The target was the preprotein translocase subunit SecD from Verrucomicrobiota, possibly a single domain of it: MCGCFSKRCKTCQTLYQSRMTRVLATGLLLILVAPFAPAKSKHCTVRVHAQGNENDGSVFATPVTTPISGKNIFIEKIPAISEHDVSAYRPYAASDGSFGALLQLDDHGRLALDTLSVERRGGTLLVFINGRIITEFLVDRRVSDGQIFIASGLTAADIASMQKTWRQIDAKKRK

The starting design was a 71-residue minibinder: SEEDEERYLEIKELFKLYVKDYKKRKGLDITDDEIDELFAKFMDENGLADLDSPYRALLAIKRFIRRKYSQ

Folding the sequences together gives this model.
Amino acid sequence: MCGCFSKRCKTCQTLYQSRMTRVLATGLLLILVAPFAPAKSKHCTVRVHAQGNENDGSVFATPVTTPISGKNIFIEKIPAISEHDVSAYRPYAASDGSFGALLQLDDHGRLALDTLSVERRGGTLLVFINGRIITEFLVDRRVSDGQIFIASGLTAADIASMQKTWRQIDAKKRK
Amino acid sequence: SEEDEERYLEIKELFKLYVKDYKKRKGLDITDDEIDELFAKFMDENGLADLDSPYRALLAIKRFIRRKYSQ
């Protein structure tokens, strides 16, 4: 599982000089070197699902209960926006003791959200963070700035996952 | 390109999945050969560049099939 993060399998052979090779000349040592860690604690996943309808069938839509309004709706199973569309985030503490975040989409994601906000006016979007429904918002106007605001409901682990995945908006200069 | 070929095949499989589910839900008799024919026409209408995500592809597929069968 070197991952092929490059065809520099020569790089894997550069890793061959790791001390594990020195200790036991067995391939299993690569595995033993890796027993950590929450896999470098996962990167953040984001899924934004638009409201669908029952007529889309169970293959393409699923029933959910919205987290804020408590409504029973159907959402489209294929998300309209994902973590690959996010370029940056800004975390903050929410008043209920959880965290919130502002997500900034890249240009592709910004255009996708713009189109979505026009096509789905009057409908609801659901935001999943790391596989959990976190918030909803009613599409009541065009959104062209590529921003998704999450008021609350995030854990410290969610924020840590965002830090591993994206740059922070206006990250303070450390100097 | 190799990436374009992968995207083309993914869109084709999504198209087939949608049509097979659609015909079952609507009680339509659409053969596999007709599905292939419909896919070719769908791709003629829609450029691969415009189908740049599974979401965009499915939206276009829904629009195409509804136009064809759902009057």
């Amino acid at each position: 599982m070197c991952g092929c993060f490059s065809k520099r399998c020569k790089t894997c052979q550069t890793l061959y000089q790791s001390r594990m090779t020195r200790v036991l000349a067995t391939g299993l040592l690569l595995i033993l070197v890796a027993p950590f860690a929450p896999a470098k604690s996962k990167h953040c996943t984001v899924r934004v699902h638009a409201q669908g309808n029952e007529n889309d069938g169970s293959v393409f839509a699923t029933p959910v209960t919205t987290p804020i309004s408590g409504k029973n709706i159907f959402i489209e199973k294929i998300p309209a926006i994902s973590e690959h569309d996010v370029s940056a985030y800004r975390p903050y503490a929410a008043s209920d003791g959880s965290f919130g975040a502002l997500l900034q989409l890249d240009d592709h994601g910004r255009l996708a959200l713009d189109t979505l906000s026009v096509e789905r006016r009057g409908g609801t979007l659901l935001v999943f963070i790391n596989g959990r429904i976190i918030t909803e918002f009613l599409v009541d106007r065009r959104v062209s700035d590529g921003q998704i605001f999450i008021a609350s409901g995030l854990t410290a682990a969610d924020i840590a996952s965002m830090q591993k995945t994206w740059r922070q908006i206006d990250a303070k200069k450390r100097k | 390109s190799e990436e374009d070929e992968e995207r083309y095949l993914e869109i084709k499989e999504l198209f087939k999945l949608y049509v097979k589910d659609y015909k079952k839900r609507k009680g339509l008799d659409i053969t596999d050969d007709e599905i292939d024919e419909l896919f070719a026409k769908f791709m003629d209408e829609n450029g691969l560049a415009d189908l740049d995500s599974p979401y965009r592809a499915l939206l276009a597929i829904k629009r195409f099939i509804r136009r064809k069968y759902s009057q």

The binder's first helix lay against a target loop bearing Val59 and Phe60, and reached the neighbouring Asn55, Asp56 and Gly57. Its third helix met the target's Phe60, the stretch from Glu76 to Ala80, and a region containing Leu116, Glu119 and Arg120. From a loop, binder Asp52 hydrogen-bonded to target His108.

All structures, and all judgements of whether binding rose, fell or held, came from computation rather than experiment. Each mutant was compared with the parent sequence, meaning the best design up to that point.

## Mutant 1: Asp21Pro

Asp21, in the binder's first helix, rested against target Val59. Its replacement by proline gave a predicted loss. The mutant could not be placed on the target with confidence, so its contacts were unknown. Proline lacks a backbone amide hydrogen and may have distorted the helix.

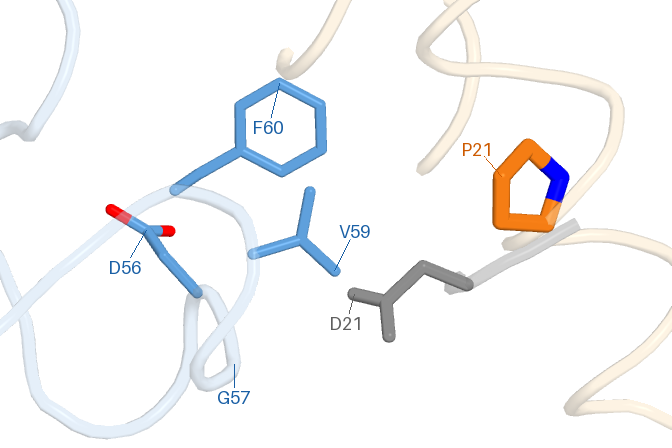
Asp21Pro near target Asp56, Gly57, Val59 and Phe60, with the old side chain gray, the new one orange and target residues blue. Throughout, dashed lines are the polar contacts of just the one model drawn; the text follows the consensus of the predictions, so the two can differ.

## Mutant 2: Leu14Tyr+Leu17Phe

Both leucines of the binder's first helix touched target Phe60, and Leu17 also touched Val59. With aromatic residues in their places, the modelled interaction got weaker. No reliable binding arrangement emerged. The larger rings may have crowded this hydrophobic contact, although either replacement could have been responsible.

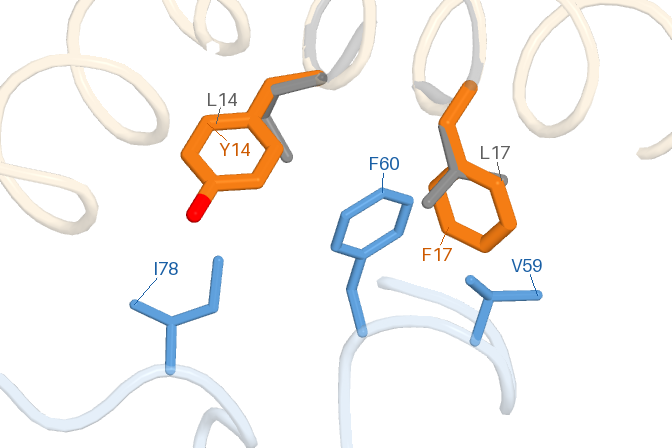
Leu14Tyr+Leu17Phe, overlaid on the parent's pose, with target Val59, Phe60 and Ile78.

## Mutant 3: Arg25Gln

Binder Arg25, further along the first helix, hydrogen-bonded to the backbone of target Asn55 and lay against Asp56 and Gly57. The glutamine mutant came out behind in the prediction, and its position on the target was uncertain. Glutamine can donate hydrogen bonds, but probably lacked the reach and charge of arginine.

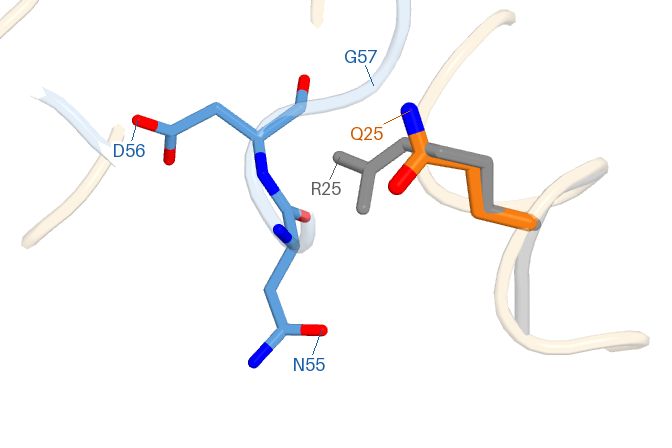
Arg25Gln, overlaid on the parent's pose, with target Asn55, Asp56 and Gly57.

## Mutant 4: Leu58Arg

Leu58, in the binder's third helix, sat against target Phe60 and Ile78. Arginine here brought a predicted loss, with no dependable model of the complex. Placing a charge between two hydrophobic side chains was probably costly, even with the target's Glu76 nearby.

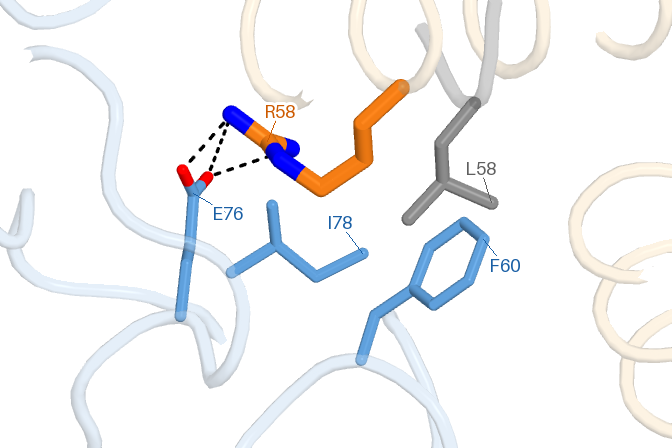
Leu58Arg with target Phe60, Glu76 and Ile78.

## Mutant 5: Arg25Tyr

Tyrosine was next to replace the binder arginine that met target Asn55, Asp56 and Gly57. The modelled interaction weakened, and the binding geometry was left unresolved. A rigid, neutral ring seemed a poor substitute for a flexible cation beside backbone carbonyls and an aspartate.

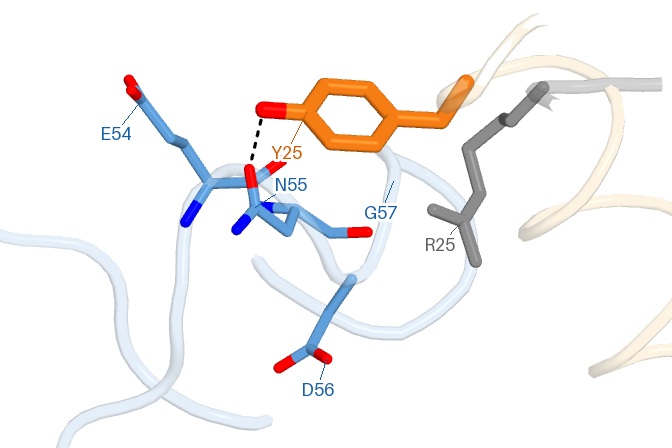
Arg25Tyr with target Glu54, Asn55, Asp56 and Gly57.

## Mutant 6: Arg25Met+Lys62Arg

This mutant changed binder Arg25, at the target's Asn55 to Gly57 segment, and Lys62, which formed salt bridges from the third helix to target Asp56 and Glu76. It fell behind in the prediction and had no trustworthy placement. Methionine could not have reproduced arginine's hydrogen bond, a plausible cause, but the effect of Lys62Arg was not separated.

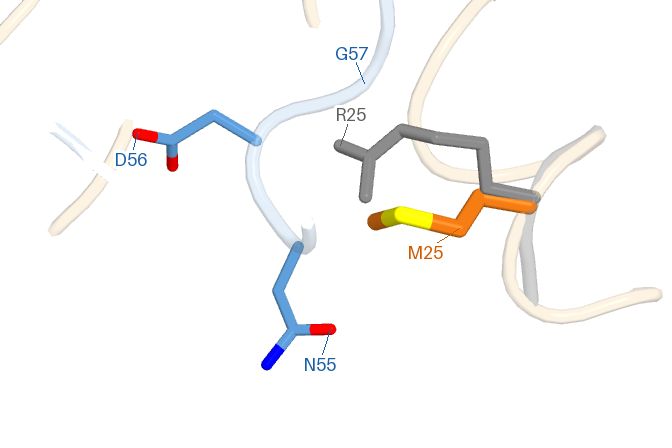
Arg25Met from this pair, overlaid on the parent's pose, with target Asn55, Asp56 and Gly57.

## Mutant 7: Arg56Glu

Arg56, in the binder's third helix, formed a salt bridge with target Glu119. Reversing its charge led to a predicted loss. The modelled complex was too uncertain to read, but repulsion between the new glutamate and Glu119 was a likely contributor.

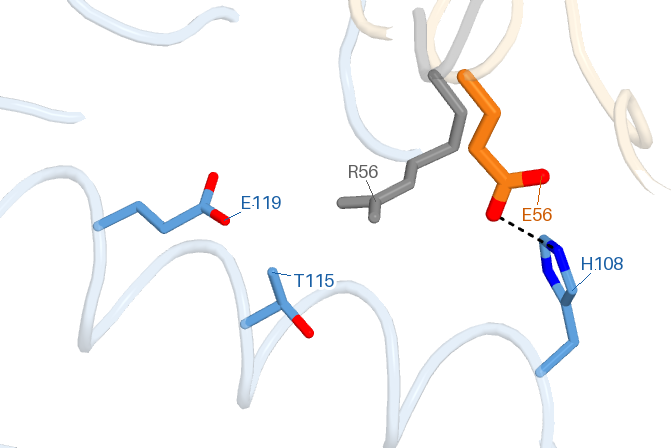
Arg56Glu with target His108, Thr115 and Glu119.

## Mutant 8: Tyr55Trp

Tyr55, in the binder's third helix, touched target Pro79, Ala80 and Leu116 and hydrogen-bonded to Arg120. Tryptophan produced a large predicted gain, and this mutant became the parent sequence.

The indole kept the nonpolar contacts, extended to target Thr115 and Glu119, and hydrogen-bonded to Glu76. It still lay against Arg120, though without a hydrogen bond. Nearby, binder Arg56 traded its salt bridge to target Glu119 for a hydrogen bond to Thr115. Binder Leu59 now touched Glu119, and the backbone of binder Asp52 bonded to target His108. The broader ring probably filled this site more completely while offering its NH to a carboxylate.

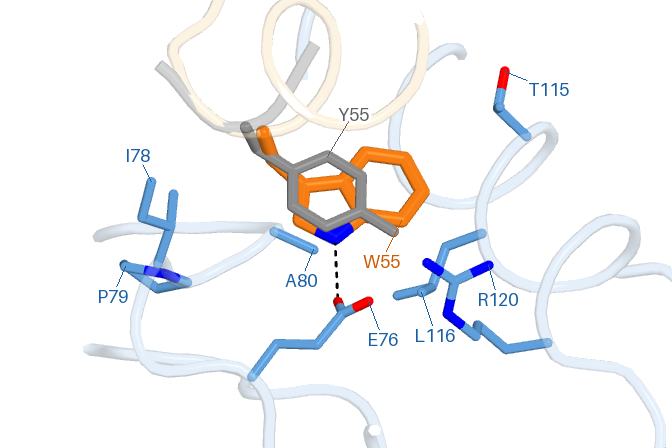
Tyr55Trp with target Glu76, Ile78, Pro79, Ala80, Thr115, Leu116 and Arg120.

## Mutant 9: Arg63Glu

In the new parent sequence, Arg63 of the binder's third helix paired with target Glu119. Glutamate in its place weakened the modelled interaction. It made no lasting target contact, and a salt bridge between binder Arg66 and target Asp56 also disappeared. As at position 56, an acid seemed ill suited to the neighbourhood of Glu119.

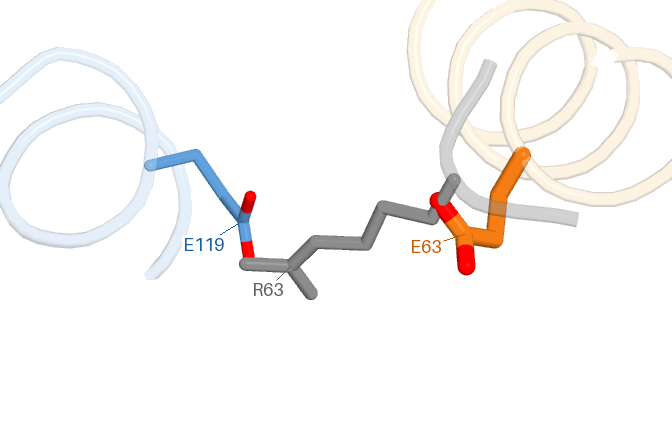
Arg63Glu with target Glu119.

## Mutant 10: Arg25Pro+Leu59Arg

Binder Arg25 bonded to the backbone of target Asn55 and touched Asp56, while Leu59 in the third helix touched target Glu119. Replacing both gave a large predicted loss.

Pro25 had no stable target contact, whereas Arg59 formed a salt bridge with Glu119 and touched Thr115. The binder shifted: its Tyr18 and Asp21 gained hydrogen bonds to target Asp56 and the Gly57 backbone, respectively, but its Asp52 lost hold of target His108. Putting a helix-disrupting proline in place of Arg25 was the likelier cause, though the two replacements were not separated.

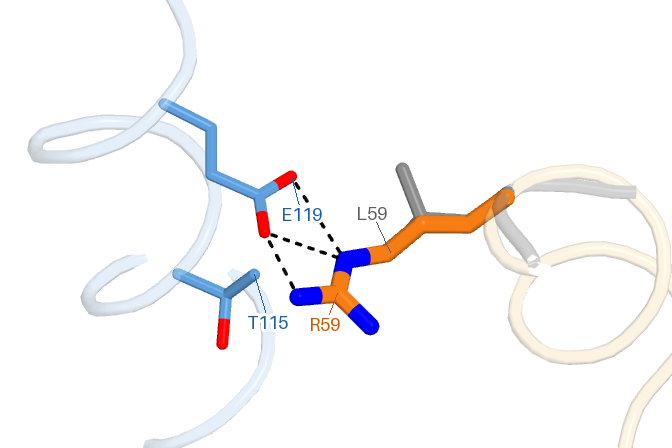
Leu59Arg from this pair, with the old binder overlaid on the new pose, beside target Thr115 and Glu119.

## Mutant 11: Arg25Asp

Here aspartate alone replaced binder Arg25, which met target Asn55 and Asp56. The mutant came out far behind in the prediction. Asp25 did not engage the target, and binder Arg66 lost its salt bridge to target Asp56, although binder Trp55 gained contact with target Ile78. A short anion could not donate to backbone carbonyls and may have been repelled by Asp56.

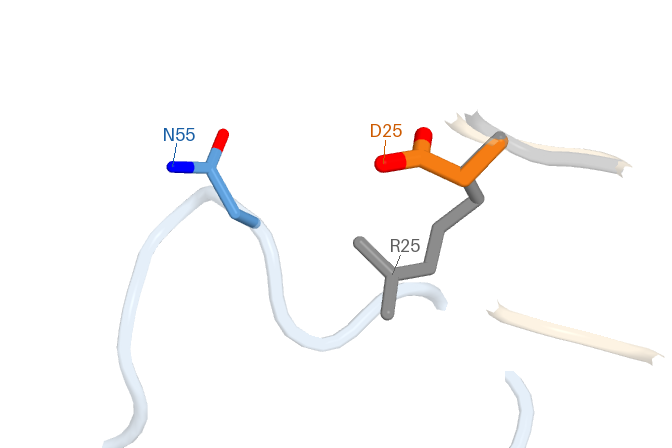
Arg25Asp, with the old binder overlaid on the new pose, beside target Asn55.

## Mutant 12: Leu58Phe+Arg66Leu

In the binder's third helix, Leu58 touched target Phe60 and Ile78, and Arg66 paired with target Asp56. With both replaced, the modelled interaction got stronger, and the mutant became the parent sequence.

Phe58 kept leucine's partners and also reached target Glu76, while Leu66 made no persistent target contact. Binder Arg25 gained a hydrogen bond to the backbone of target Asp56, and binder Leu59 lost touch with target Glu119. A larger hydrophobic face at position 58 would fit both this result and the predicted loss with arginine, but neither replacement was tested alone.

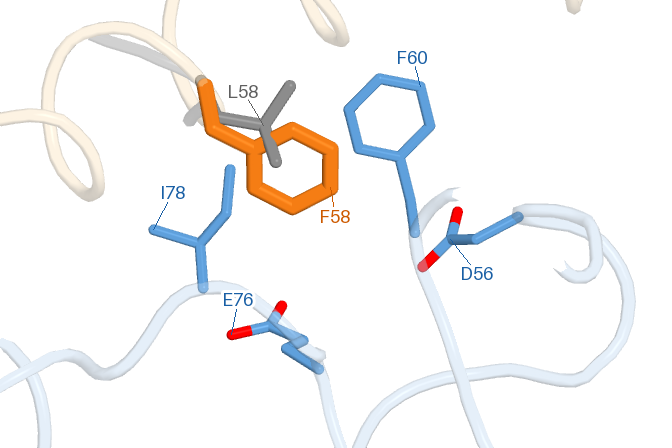
Leu58Phe from this pair, with target Asp56, Phe60, Glu76 and Ile78.

## Mutant 13: Tyr18Phe+Lys20Arg

In the binder's first helix, Tyr18 leaned on target Phe60, and Lys20 had no regular partner on the target. Predicted binding was essentially unchanged by the replacements, which were not kept. Phe18 still met Phe60 and Arg20 remained unengaged, suggesting that the tyrosine hydroxyl added little.

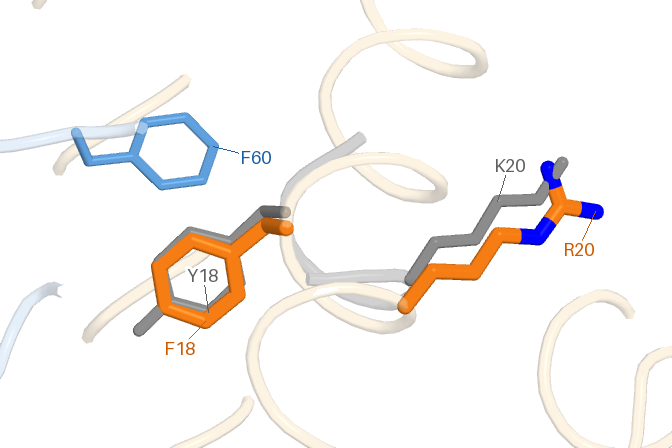
Tyr18Phe+Lys20Arg with target Phe60.

## Mutant 14: Tyr18Phe+Tyr22Phe

This mutant removed the hydroxyls from binder Tyr18, beside target Phe60, and from Tyr22, a first-helix residue without steady target contact. It came out about level in the prediction, and the parent sequence stood. Phe18 preserved the aromatic contact and Phe22 added none, so both hydroxyls appeared dispensable.

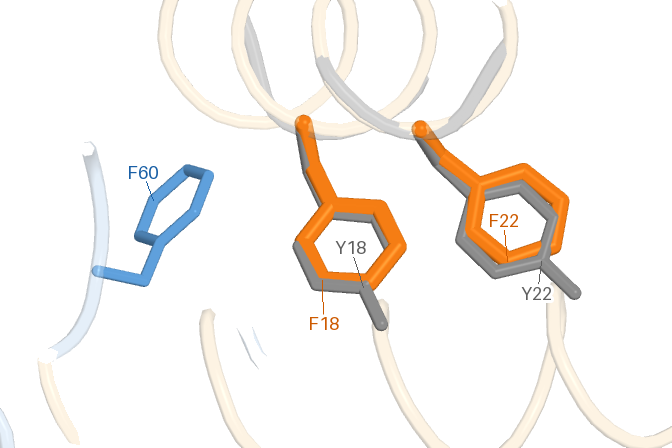
Tyr18Phe+Tyr22Phe with target Phe60.

## Mutant 15: Arg25Lys

Binder Arg25 now hydrogen-bonded to the backbones of target Asn55 and Asp56 and lay against Gly57. Lysine, which preserved the charge, caused a large predicted loss. It kept the backbone hydrogen bonds but not the Gly57 contact, a small difference that hardly explained so large an effect. Taken with the other replacements here, the result suggested that the site favored arginine's long reach and flat guanidinium group, beyond charge alone.

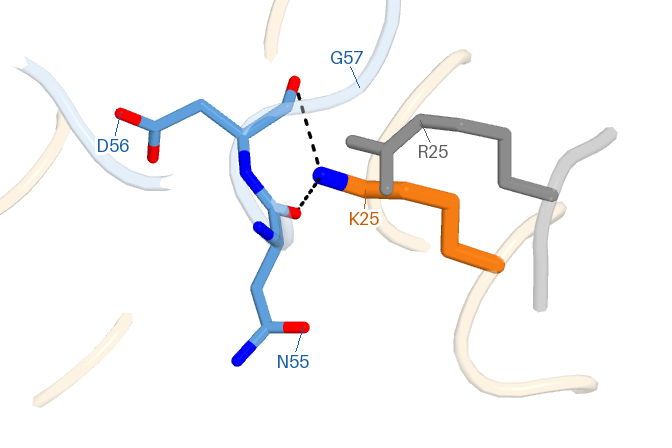
Arg25Lys with target Asn55, Asp56 and Gly57.

## Mutant 16: Glu5Arg+Tyr22Phe

Neither Glu5 nor Tyr22, both in the binder's first helix, made a sustained contact with the target. Their joint replacement weakened the modelled interaction. The new residues were equally unengaged, so contacts offered no explanation. Because Tyr22Phe had been tolerated alongside Tyr18Phe, suspicion fell on Glu5Arg, perhaps through altered charge near the start of the helix.

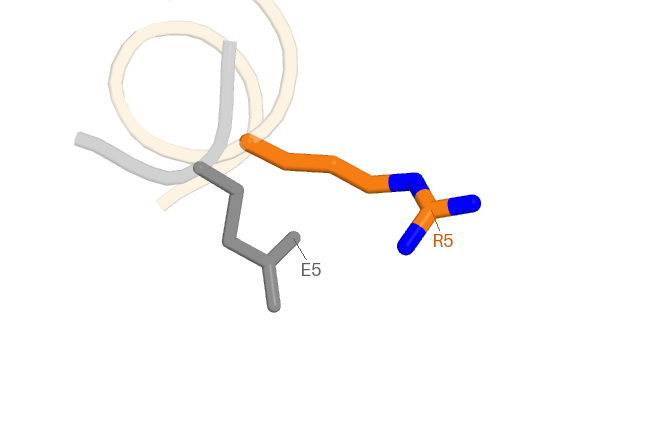
Glu5Arg from this pair, with no target residue close enough to be drawn.

## Mutant 17: Glu37Arg

Glu37 lay in the binder's second helix, away from the target. Arginine left predicted binding about the same and was not carried forward. It too found no partner on the target, which probably explained why this charge reversal mattered so little.

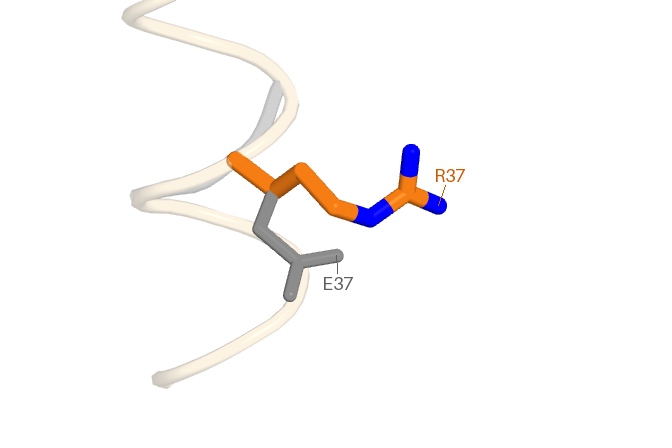
Glu37Arg, with the old binder overlaid on the new pose and no target residue near enough to be drawn.

## Mutant 18: Asp21Ala+Tyr22Phe

Binder Asp21 touched target Val59, while its neighbour Tyr22 had no consistent target contact. The double replacement fell far behind in the prediction.

Ala21 only grazed target Phe60, and Phe22 stayed unengaged. The binder moved, and its Arg25 lost contact with target Gly57 while settling against Asn55. Asp21 may have helped position this part of the interface, consistent with the predicted loss for proline, though a contribution from Tyr22Phe could not be excluded.

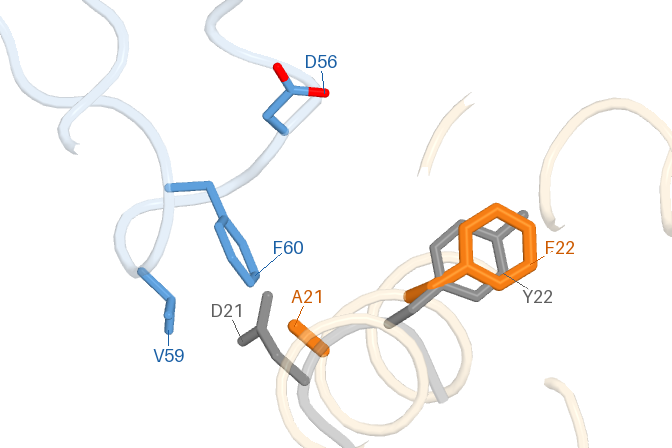
Asp21Ala+Tyr22Phe with target Asp56, Val59 and Phe60.

## The final design and its target

The best design was mutant 12, which carried Tyr55Trp+Leu58Phe+Arg66Leu: SEEDEERYLEIKELFKLYVKDYKKRKGLDITDDEIDELFAKFMDENGLADLDSPWRAFLAIKRFILRKYSQ

It showed a large predicted gain over the starting design, and its interface was modelled with confidence.

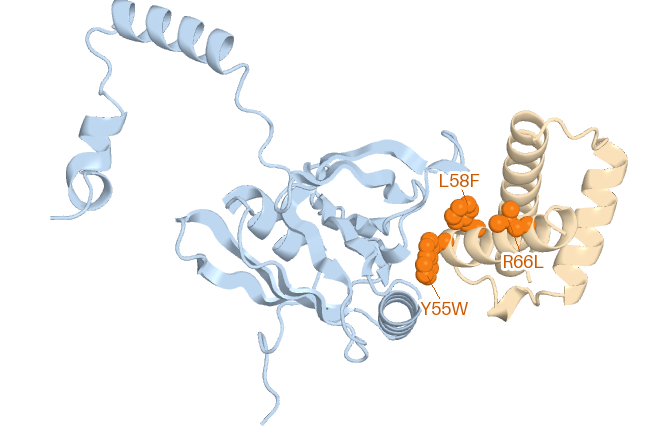
The final complex, with the target pale blue, the binder pale orange and side chains that differ from the start as orange spheres.

The predictions favored large aromatic side chains on the binder's third helix. The clearest case was tryptophan at position 55, covering target Pro79, Ala80, Thr115 and Leu116 and bonding to Glu76. Phenylalanine at position 58, against target Phe60 and Ile78, was favored in combination with Arg66Leu. On the first helix, they favored keeping the leucines at 14 and 17 and an aromatic ring at 18, either tyrosine or phenylalanine, around target Phe60.

Among polar residues, the predictions favored aspartate at binder position 21 and especially arginine at 25, facing the target's Asn55 to Gly57 segment, where no replacement matched it. Binder Asp52 at target His108 and Lys62 at target Asp56 and Glu76 completed the modelled interface, though neither was tested alone. The changes to avoid, by these predictions, were acids at binder positions 56 and 63 near target Glu119, arginine at 58, proline within the first helix, and enlarging both leucines at 14 and 17 to aromatic rings.